A tryptophan stands out among the leucines and arginines of the binding site on this target, an RNA polymerase sigma-70 factor (ECF subfamily) from Pseudonocardiaceae.

The target's sequence is: MTLDNELATRARRGEPDAAAQLLARIRPGVLRYCWAHLGSLGRGDVSPDDVAQDVCLAVFEALPRYQDRGLPFTAFVYRIAANKVADAHRAPALRTVETIPERADERWSPEDKAVHADLSRRLLPLLDDLTESQREIIVLRVAAGLSAEEVGAVIGKTPAAVRMAQARALARLREWVRATDGVIV

The starting design, a 64-residue minibinder with two helices, is: PSYNSYILYLFIKELLSQVYFLTYLEESGLSPEELLEAQERFFERVVEESRREVYRRTGLRPRR

Predicted starting complex, target first:
């Protein structure tokens, strides 16, 4: 039994310290997941931070009704996260709101900023060529940092199928990188 | 908080690292199973290092 599963059990029983600890443990991965799916949208009315907060609130509200049926708590969390991200994707693009972005962090090196701008412009559209399943596997594995076993529990596939789908997605991205003469970081 | 666009940058950088490592492995002569195992091991190390960088920059604690 993982620490997250133990904390979820205690939180279901009404232990408030366990619920707080559990949410603190899952929040960084949920935040990375939301940014990976939503951070490229360029819309001021959709904040990945706000979506991640909505996920954490939904997990907290569902804890009393969460039942341990052998499904890892991670799968419960990221199924909720996927629903919240899908809702955010369906928001009308016609809400073009003039944004006043906060100044980006000033601790980016100039080299990292230049590389990020070039990579985002070139790579993010190619992620749209992946199937939705392949993209979800990549985001769960790379951004959220889940094991192939954990991803399999989220999406209902074996760990072997997850690794194979990940390899196929990486191979498709590799062909794009070769065709564009590679961006060297 | 202003570090969250940096999270997207790290995701993209890590993804490209995995793509470049796959390119390296294709010329290695490994069996398909050995190639997947090597990629998985590299993947897990690189993702863990990226999580530590996010924590250092943002204070968001990584999942263990």
């Amino acid at each position: 039994m993982t620490l997250d599963n133990e904390l979820a059990t205690r939180a279901r029983r009404g232990e408030p310290d366990a619920a707080a600890q559990l949410l603190a443990r899952i929040r960084p991965g949920v935040l990375r997941y939301c940014w990976a799916h939503l951070g490229s949208l360029g819309r001021g009315d959709v904040s990945p931070d706000d979506v991640a907060q909505d996920v954490c609130l939904a997990v907290f509200e569902a804890l009393p009704r969460y039942q341990d049926r052998g499904l890892p708590f991670t799968a419960f969390v990221y199924r909720i996260a996927a629903n919240k991200v899908a809702d955010a994707h369906r928001a009308p693009a016609l809400r073009t709101v003039e944004t006043i972005p906060e100044r980006a962090d000033e601790r980016w090196s100039p080299e990292d900023k230049a590389v990020h701008a070039d990579l985002s412009r070139r790579l993010l559209p190619l992620l749209d060529d992946l199937t939705e399943s392949q993209r979800e596997i990549i985001v769960l594995r790379v951004a959220a940092g889940l094991s192939a076993e954990e991803v399999g529990a989220v999406i209902g596939k074996t760990p072997a199928a997850v690794r194979m789908a990940q390899a196929r997605a990486l191979a498709r991205l590799r062909e794009w990188v070769r065709a564009t003469d590679g961006v060297i970081v | 908080p202003s570090y969250n666009s940096y999270i997207l940058y790290l995701f993209i950088k890590e993804l490209l690292s995995q793509v470049y490592f796959l390119t390296y492995l294709e010329e290695s002569g490994l069996s398909p199973e050995e190639l997947l195992e090597a990629q998985e091991r590299f993947f897990e190390r690189v993702v863990e290092e990226s999580r530590r960088e996010v924590y250092r920059r943002t204070g968001l604690r990584p999942r263990r």

Every structure and outcome here comes from computational prediction, and none from an experiment. Each candidate changes the parent sequence, meaning the best binder design so far.

## Positions 15 and 60

What does Leu15Arg + Leu60Phe do? It is expected to hurt, and the parent sequence stays. Binder Leu15 rests against target Ile138 and Leu173, and loop residue Leu60 against target Leu31. The candidate cannot be placed reliably. A charge among hydrophobic side chains is a plausible cause, though neither change is tested alone.

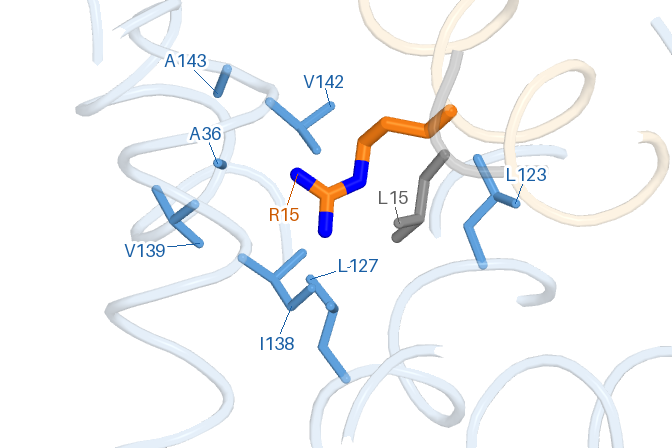
Leu15Arg near target Leu127, Ile138 and Val142, with the old side chain gray, the new one orange and target residues blue. Here and below, any dashes link polar atoms that lie close in one sampled model; the discussion ignores those that don't recur across predictions.

## Position 26

Does shortening an acid with Glu26Asp matter? It is expected to make little difference and is not kept. Either acid on the binder's first helix forms a salt bridge with target Arg174, which may explain the tolerance.

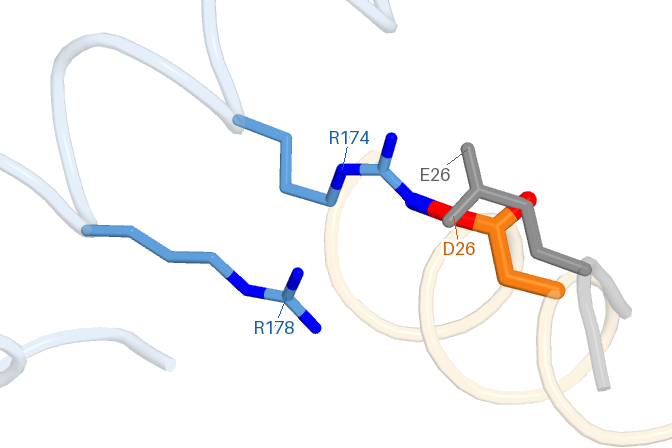
Glu26Asp beside target Arg174 and Arg178.

## Positions 22 and 51

How does Leu22Lys + Arg51His fare? Expected to hurt, the pair is dropped. Binder Leu22 touches target Leu170 and Ala171, while binder Arg51 hydrogen-bonds to the backbone of target Gly145, despite the like charge of target Arg32 nearby. No dependable pose emerges, so losing either contact is only a possible explanation.

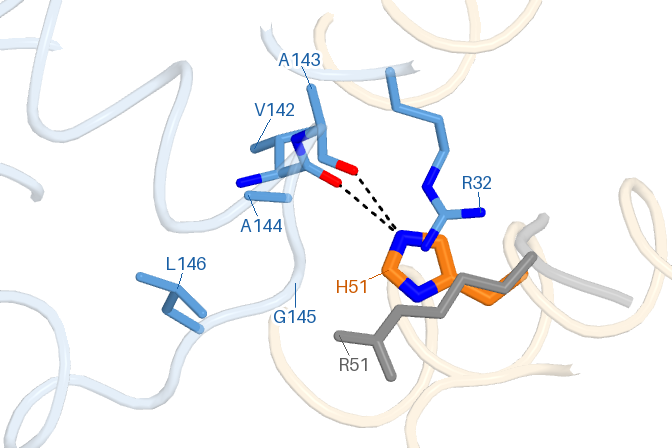
Arg51His near target Arg32 and Gly145.

## Positions 16 and 26

What follows from Leu16Gly + Glu26Lys? These changes are expected to hurt and are left behind. In the parent sequence, Leu16 meets target Leu119 and Leu123, and Glu26 pairs with target Arg174. The new placement is uncertain, but glycine could cost both packing and helix stability, and lysine could repel the arginine.

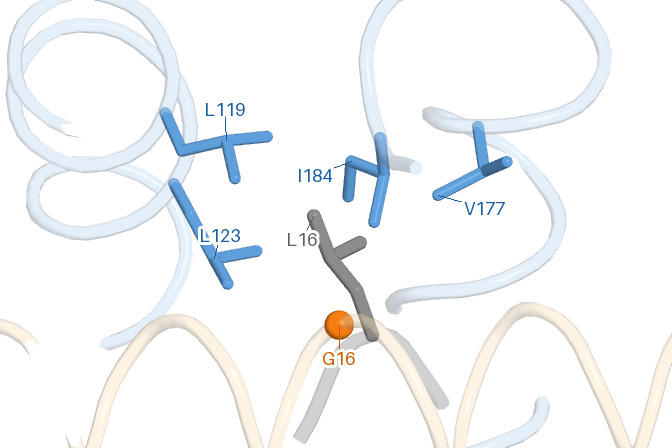
Leu16Gly with target Leu119, Leu123, Val177 and Ile184.

## Position 3

What about Tyr3Pro, at the start of the first helix? It is expected to help and joins the parent sequence. The tyrosine leans on target Arg107, whereas proline has no lasting partner. Elsewhere, binder Ser2 gains a hydrogen bond to target Asp49, and binder Ser5 meets target Trp35. Proline is often comfortable in a helix's first turn and may settle this end.

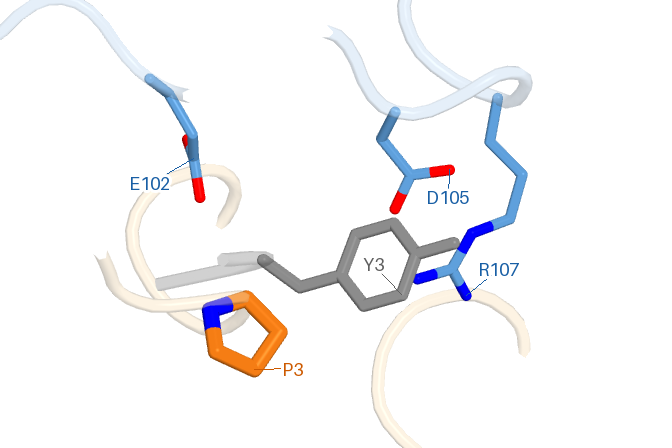
Tyr3Pro near target Glu102, Asp105 and Arg107.

## Positions 12 and 22

Which way does Ile12Leu + Leu22Ser go? The pair is expected to help, and both carry forward. Binder Leu12 keeps the contacts with target Leu119, Leu123 and Leu124 and adds Ser120. Binder position 22 trades packing on target Leu170 and Ala171 for a hydrogen bond to Arg174. Either the reshaped hydrocarbon or the new hydroxyl could be responsible.

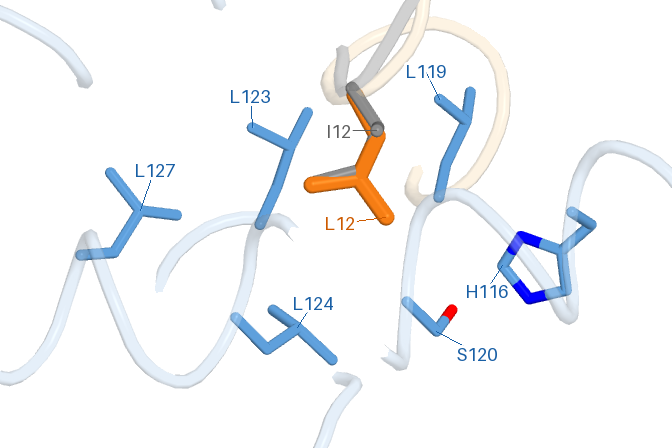
Ile12Leu among target Leu119, Ser120, Leu123 and Leu124.

## Positions 8 and 15

How does the first helix take Leu8Pro + Leu15Phe? This candidate is expected to hurt badly and is discarded. Binder Leu8 normally lies against target Trp35, Gly39 and His116, and binder Leu15 against target Leu127, Ile138 and Leu173. Proline inside a helix breaks backbone hydrogen bonding, making it a likely suspect, but there is no trustworthy pose to check.

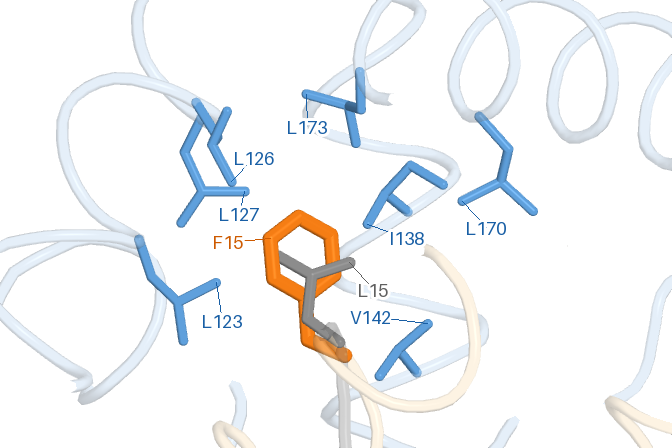
Leu15Phe near target Leu127, Ile138 and Leu173.

## Position 18

What comes of Gln18Thr? The change is expected to help and is adopted. Glutamine rests on target Leu170, while the shorter threonine only grazes it and Val142. The binder shifts, bringing its Val19, Phe43 and Val47 against target Val177, Gln166 and Gly145, respectively, although its Leu15 loses target Leu173. The benefit may come from this reseating.

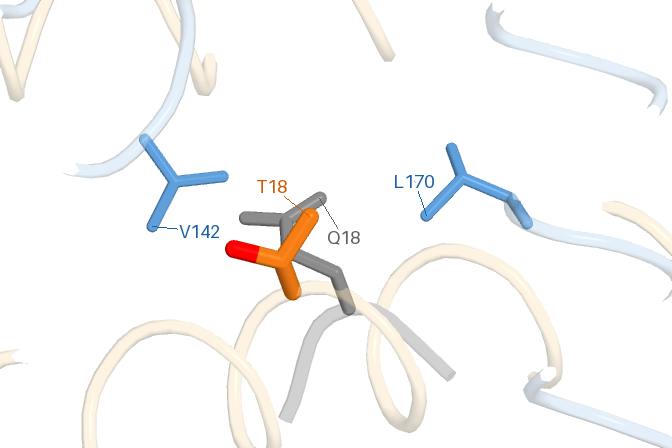
Gln18Thr beside target Val142 and Leu170.

## Positions 14 and 39

What happens with Glu14Ala + Gln39Met, one change in each helix? Together they are expected to hurt greatly, so neither stays. Binder position 14 loses its contact with target Val142. The binder takes a different pose, in which Met39 reaches that valine, whereas Gln39 only brushes target Gln166 and Leu170. The glutamate may help set the binder's orientation.

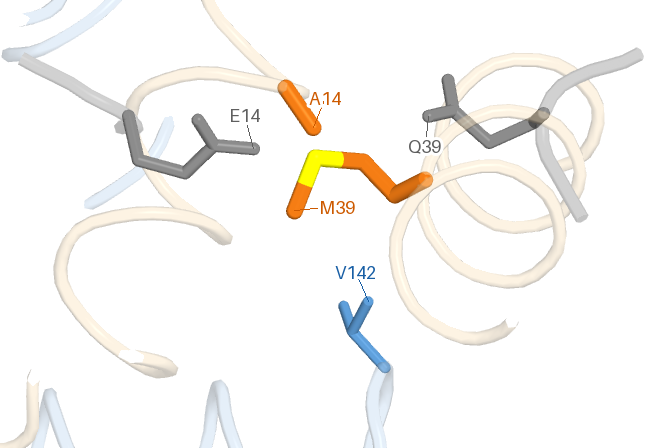
Glu14Ala + Gln39Met near target Val142, with the old binder laid onto the new pose.

## Positions 4, 19 and 39

Where does Asn4Ser + Val19Ile + Gln39Met lead? Its expected effect is about neutral, and the parent sequence stands. Binder Ser4 keeps target Trp35 but loses the hydrogen bond to Asp49. Binder Ile19 holds target Leu173 and Val177 but not Arg174, and binder Met39 finds no stable partner. The pose shifts, and gains such as binder Leu16 meeting target Trp176 may offset the losses.

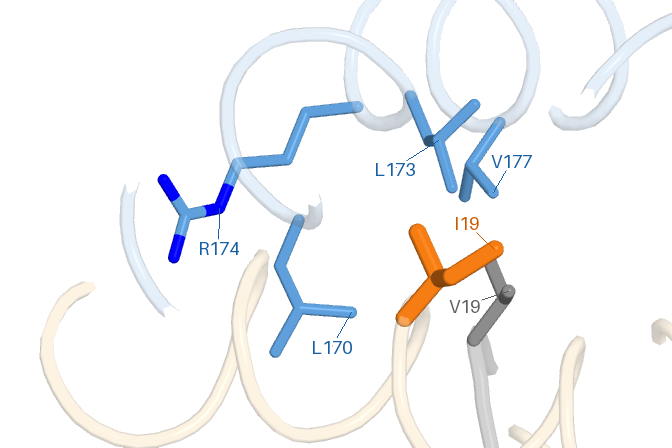
Val19Ile with target Leu173, Arg174 and Val177.

## Positions 15, 23 and 26

What is the effect of Leu15Phe + Thr23Met + Glu26Gln? The trio is expected to help and enters the parent sequence. Where binder Leu15 reaches only target Leu127, the ring also meets Leu123, Leu126, Ile138 and Leu173. Binder Met23 lies along target Arg174 and Val177, replacing threonine's glancing contact, and binder Gln26 stays against that arginine. Fuller hydrophobic packing seems the likely reason, though this candidate cannot divide the credit.

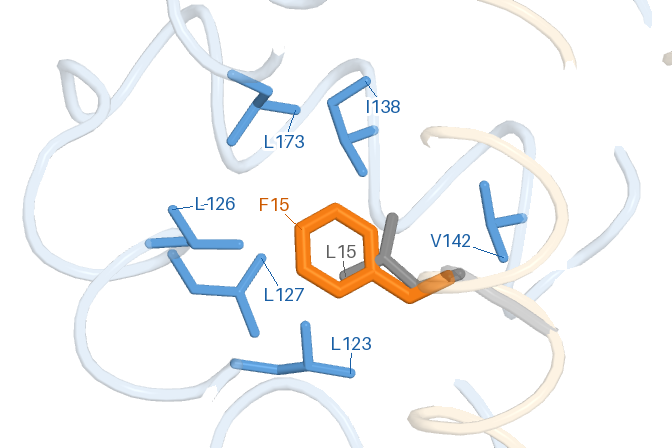
Leu15Phe among target Leu123, Leu126, Leu127, Ile138 and Leu173.

## Position 19

Does Val19Ile matter on its own? It is expected to leave things much as they are, so valine remains. Isoleucine adds target Val177 to the existing Leu173 contact, while binder Asn4 loses its hydrogen bond to target Asp49. Extra local contact need not improve the whole interface.

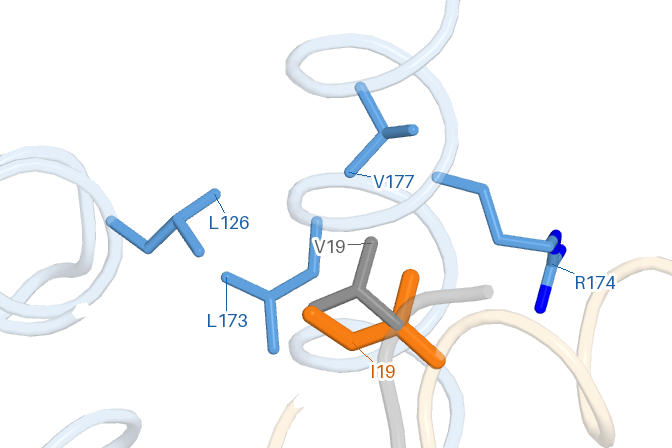
Val19Ile near target Leu126, Leu173 and Val177.

## Position 11

What does an added hydroxyl do in Phe11Tyr? It is expected to hurt severely, and phenylalanine is retained. Binder Phe11 nestles among target Ala36, Leu127, Val142 and Ala143. The candidate has no convincing pose, perhaps because this nonpolar pocket offers the hydroxyl neither room nor a hydrogen-bond partner.

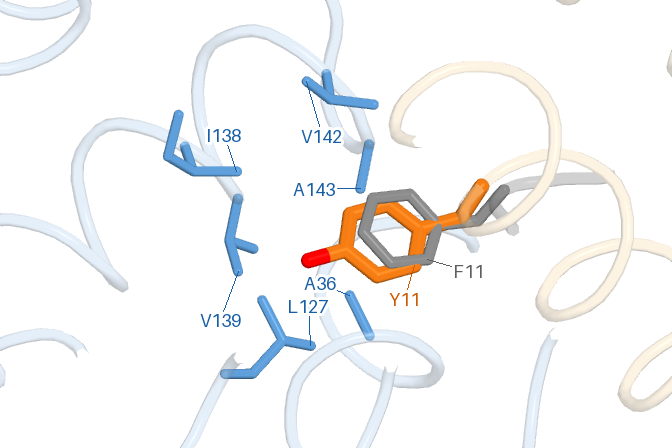
Phe11Tyr among target Ala36, Leu127, Val142 and Ala143.

## Positions 52 and 54

How does Arg52Glu + Val54Ile play out on the second helix? The combination is expected to help and is kept. Binder Val54 only skims target Pro28, while the larger isoleucine settles against it. Neither residue at binder position 52 holds a target contact, so any contribution there is presumably indirect, perhaps through overall charge.

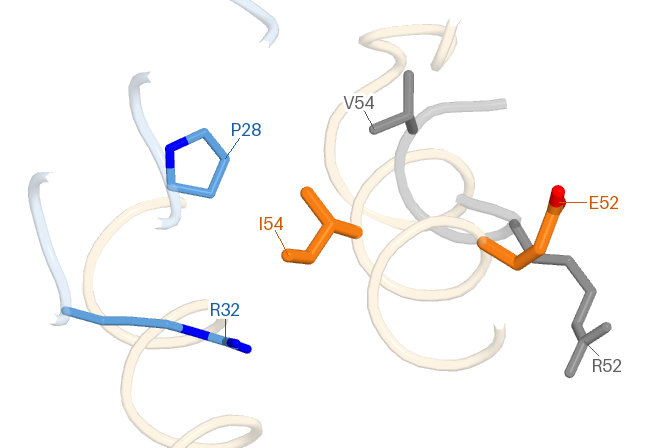
Arg52Glu + Val54Ile with target Pro28 and Arg32, the old binder laid onto the new pose.

## Position 15

What if Phe15Leu is made alone? The reversal is expected to hurt, so the ring stays. Binder Phe15 spans target Leu123, Leu126, Leu127, Ile138, Val142 and Leu173, of which leucine retains only Leu127 as the pose shifts. This isolates the ring's value and suggests that the pocket needs its bulk.

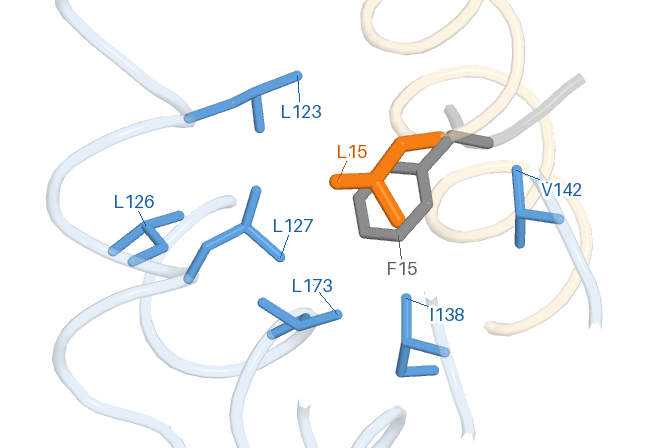
Phe15Leu among target Leu123, Leu127, Ile138 and Leu173.

## Position 14

And Glu14Ala by itself? It is expected to hurt a great deal and is rejected. In the current parent sequence, Glu14 forms a salt bridge with target Arg32. Alanine cannot do so, and the binder's placement becomes uncertain. Both candidates carrying this alanine fare very poorly, which suggests that the glutamate anchors the helix, earlier by packing and here by charge.

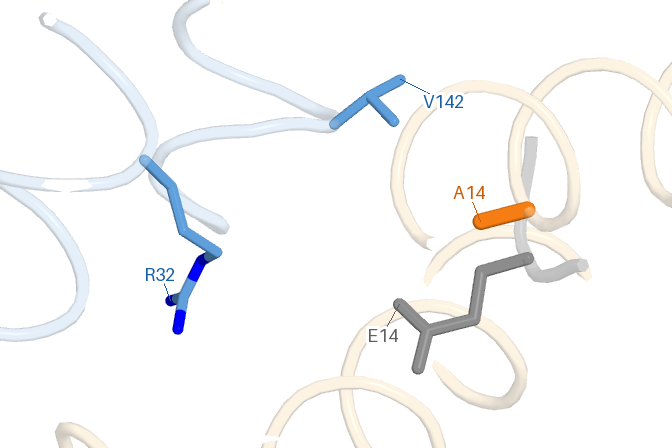
Glu14Ala near target Arg32 and Val142.

## The design and its lessons

The best design carries Tyr3Pro + Ile12Leu + Leu15Phe + Gln18Thr + Leu22Ser + Thr23Met + Glu26Gln + Arg52Glu + Val54Ile. Its interface is confidently modelled and is predicted to be far better than the starting one.

Its sequence is: PSPNSYILYLFLKEFLSTVYFSMYLQESGLSPEELLEAQERFFERVVEESREEIYRRTGLRPRR

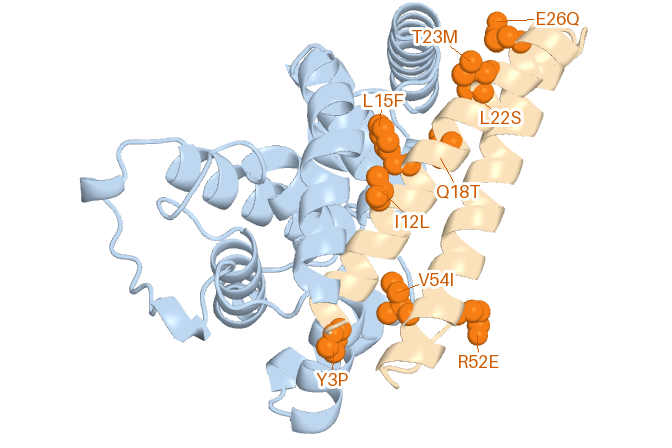
The whole final complex, with the target pale blue, the binder pale orange and side chains that differ from the start as orange spheres.

The predictions favor a hydrophobic face on the binder's first helix, with phenylalanines at 11 and 15 and leucines at 8, 12 and 16. Acids flank this core: binder Glu14 pairs with target Arg32, and the untested binder Glu40 with target Arg141 and Arg163. Proline at binder position 3 and threonine at 18 are favored individually, while Leu12, Ser22, Met23 and Ile54 have support only in combinations. Position 19 accepts valine or isoleucine.

The predictions argue against a hydroxyl on the ring at binder position 11, a return to leucine at 15, or alanine at 14. Less directly, paired changes warn against proline or glycine inside the first helix, and against positive charge facing the target's hydrophobic pocket or its Arg174.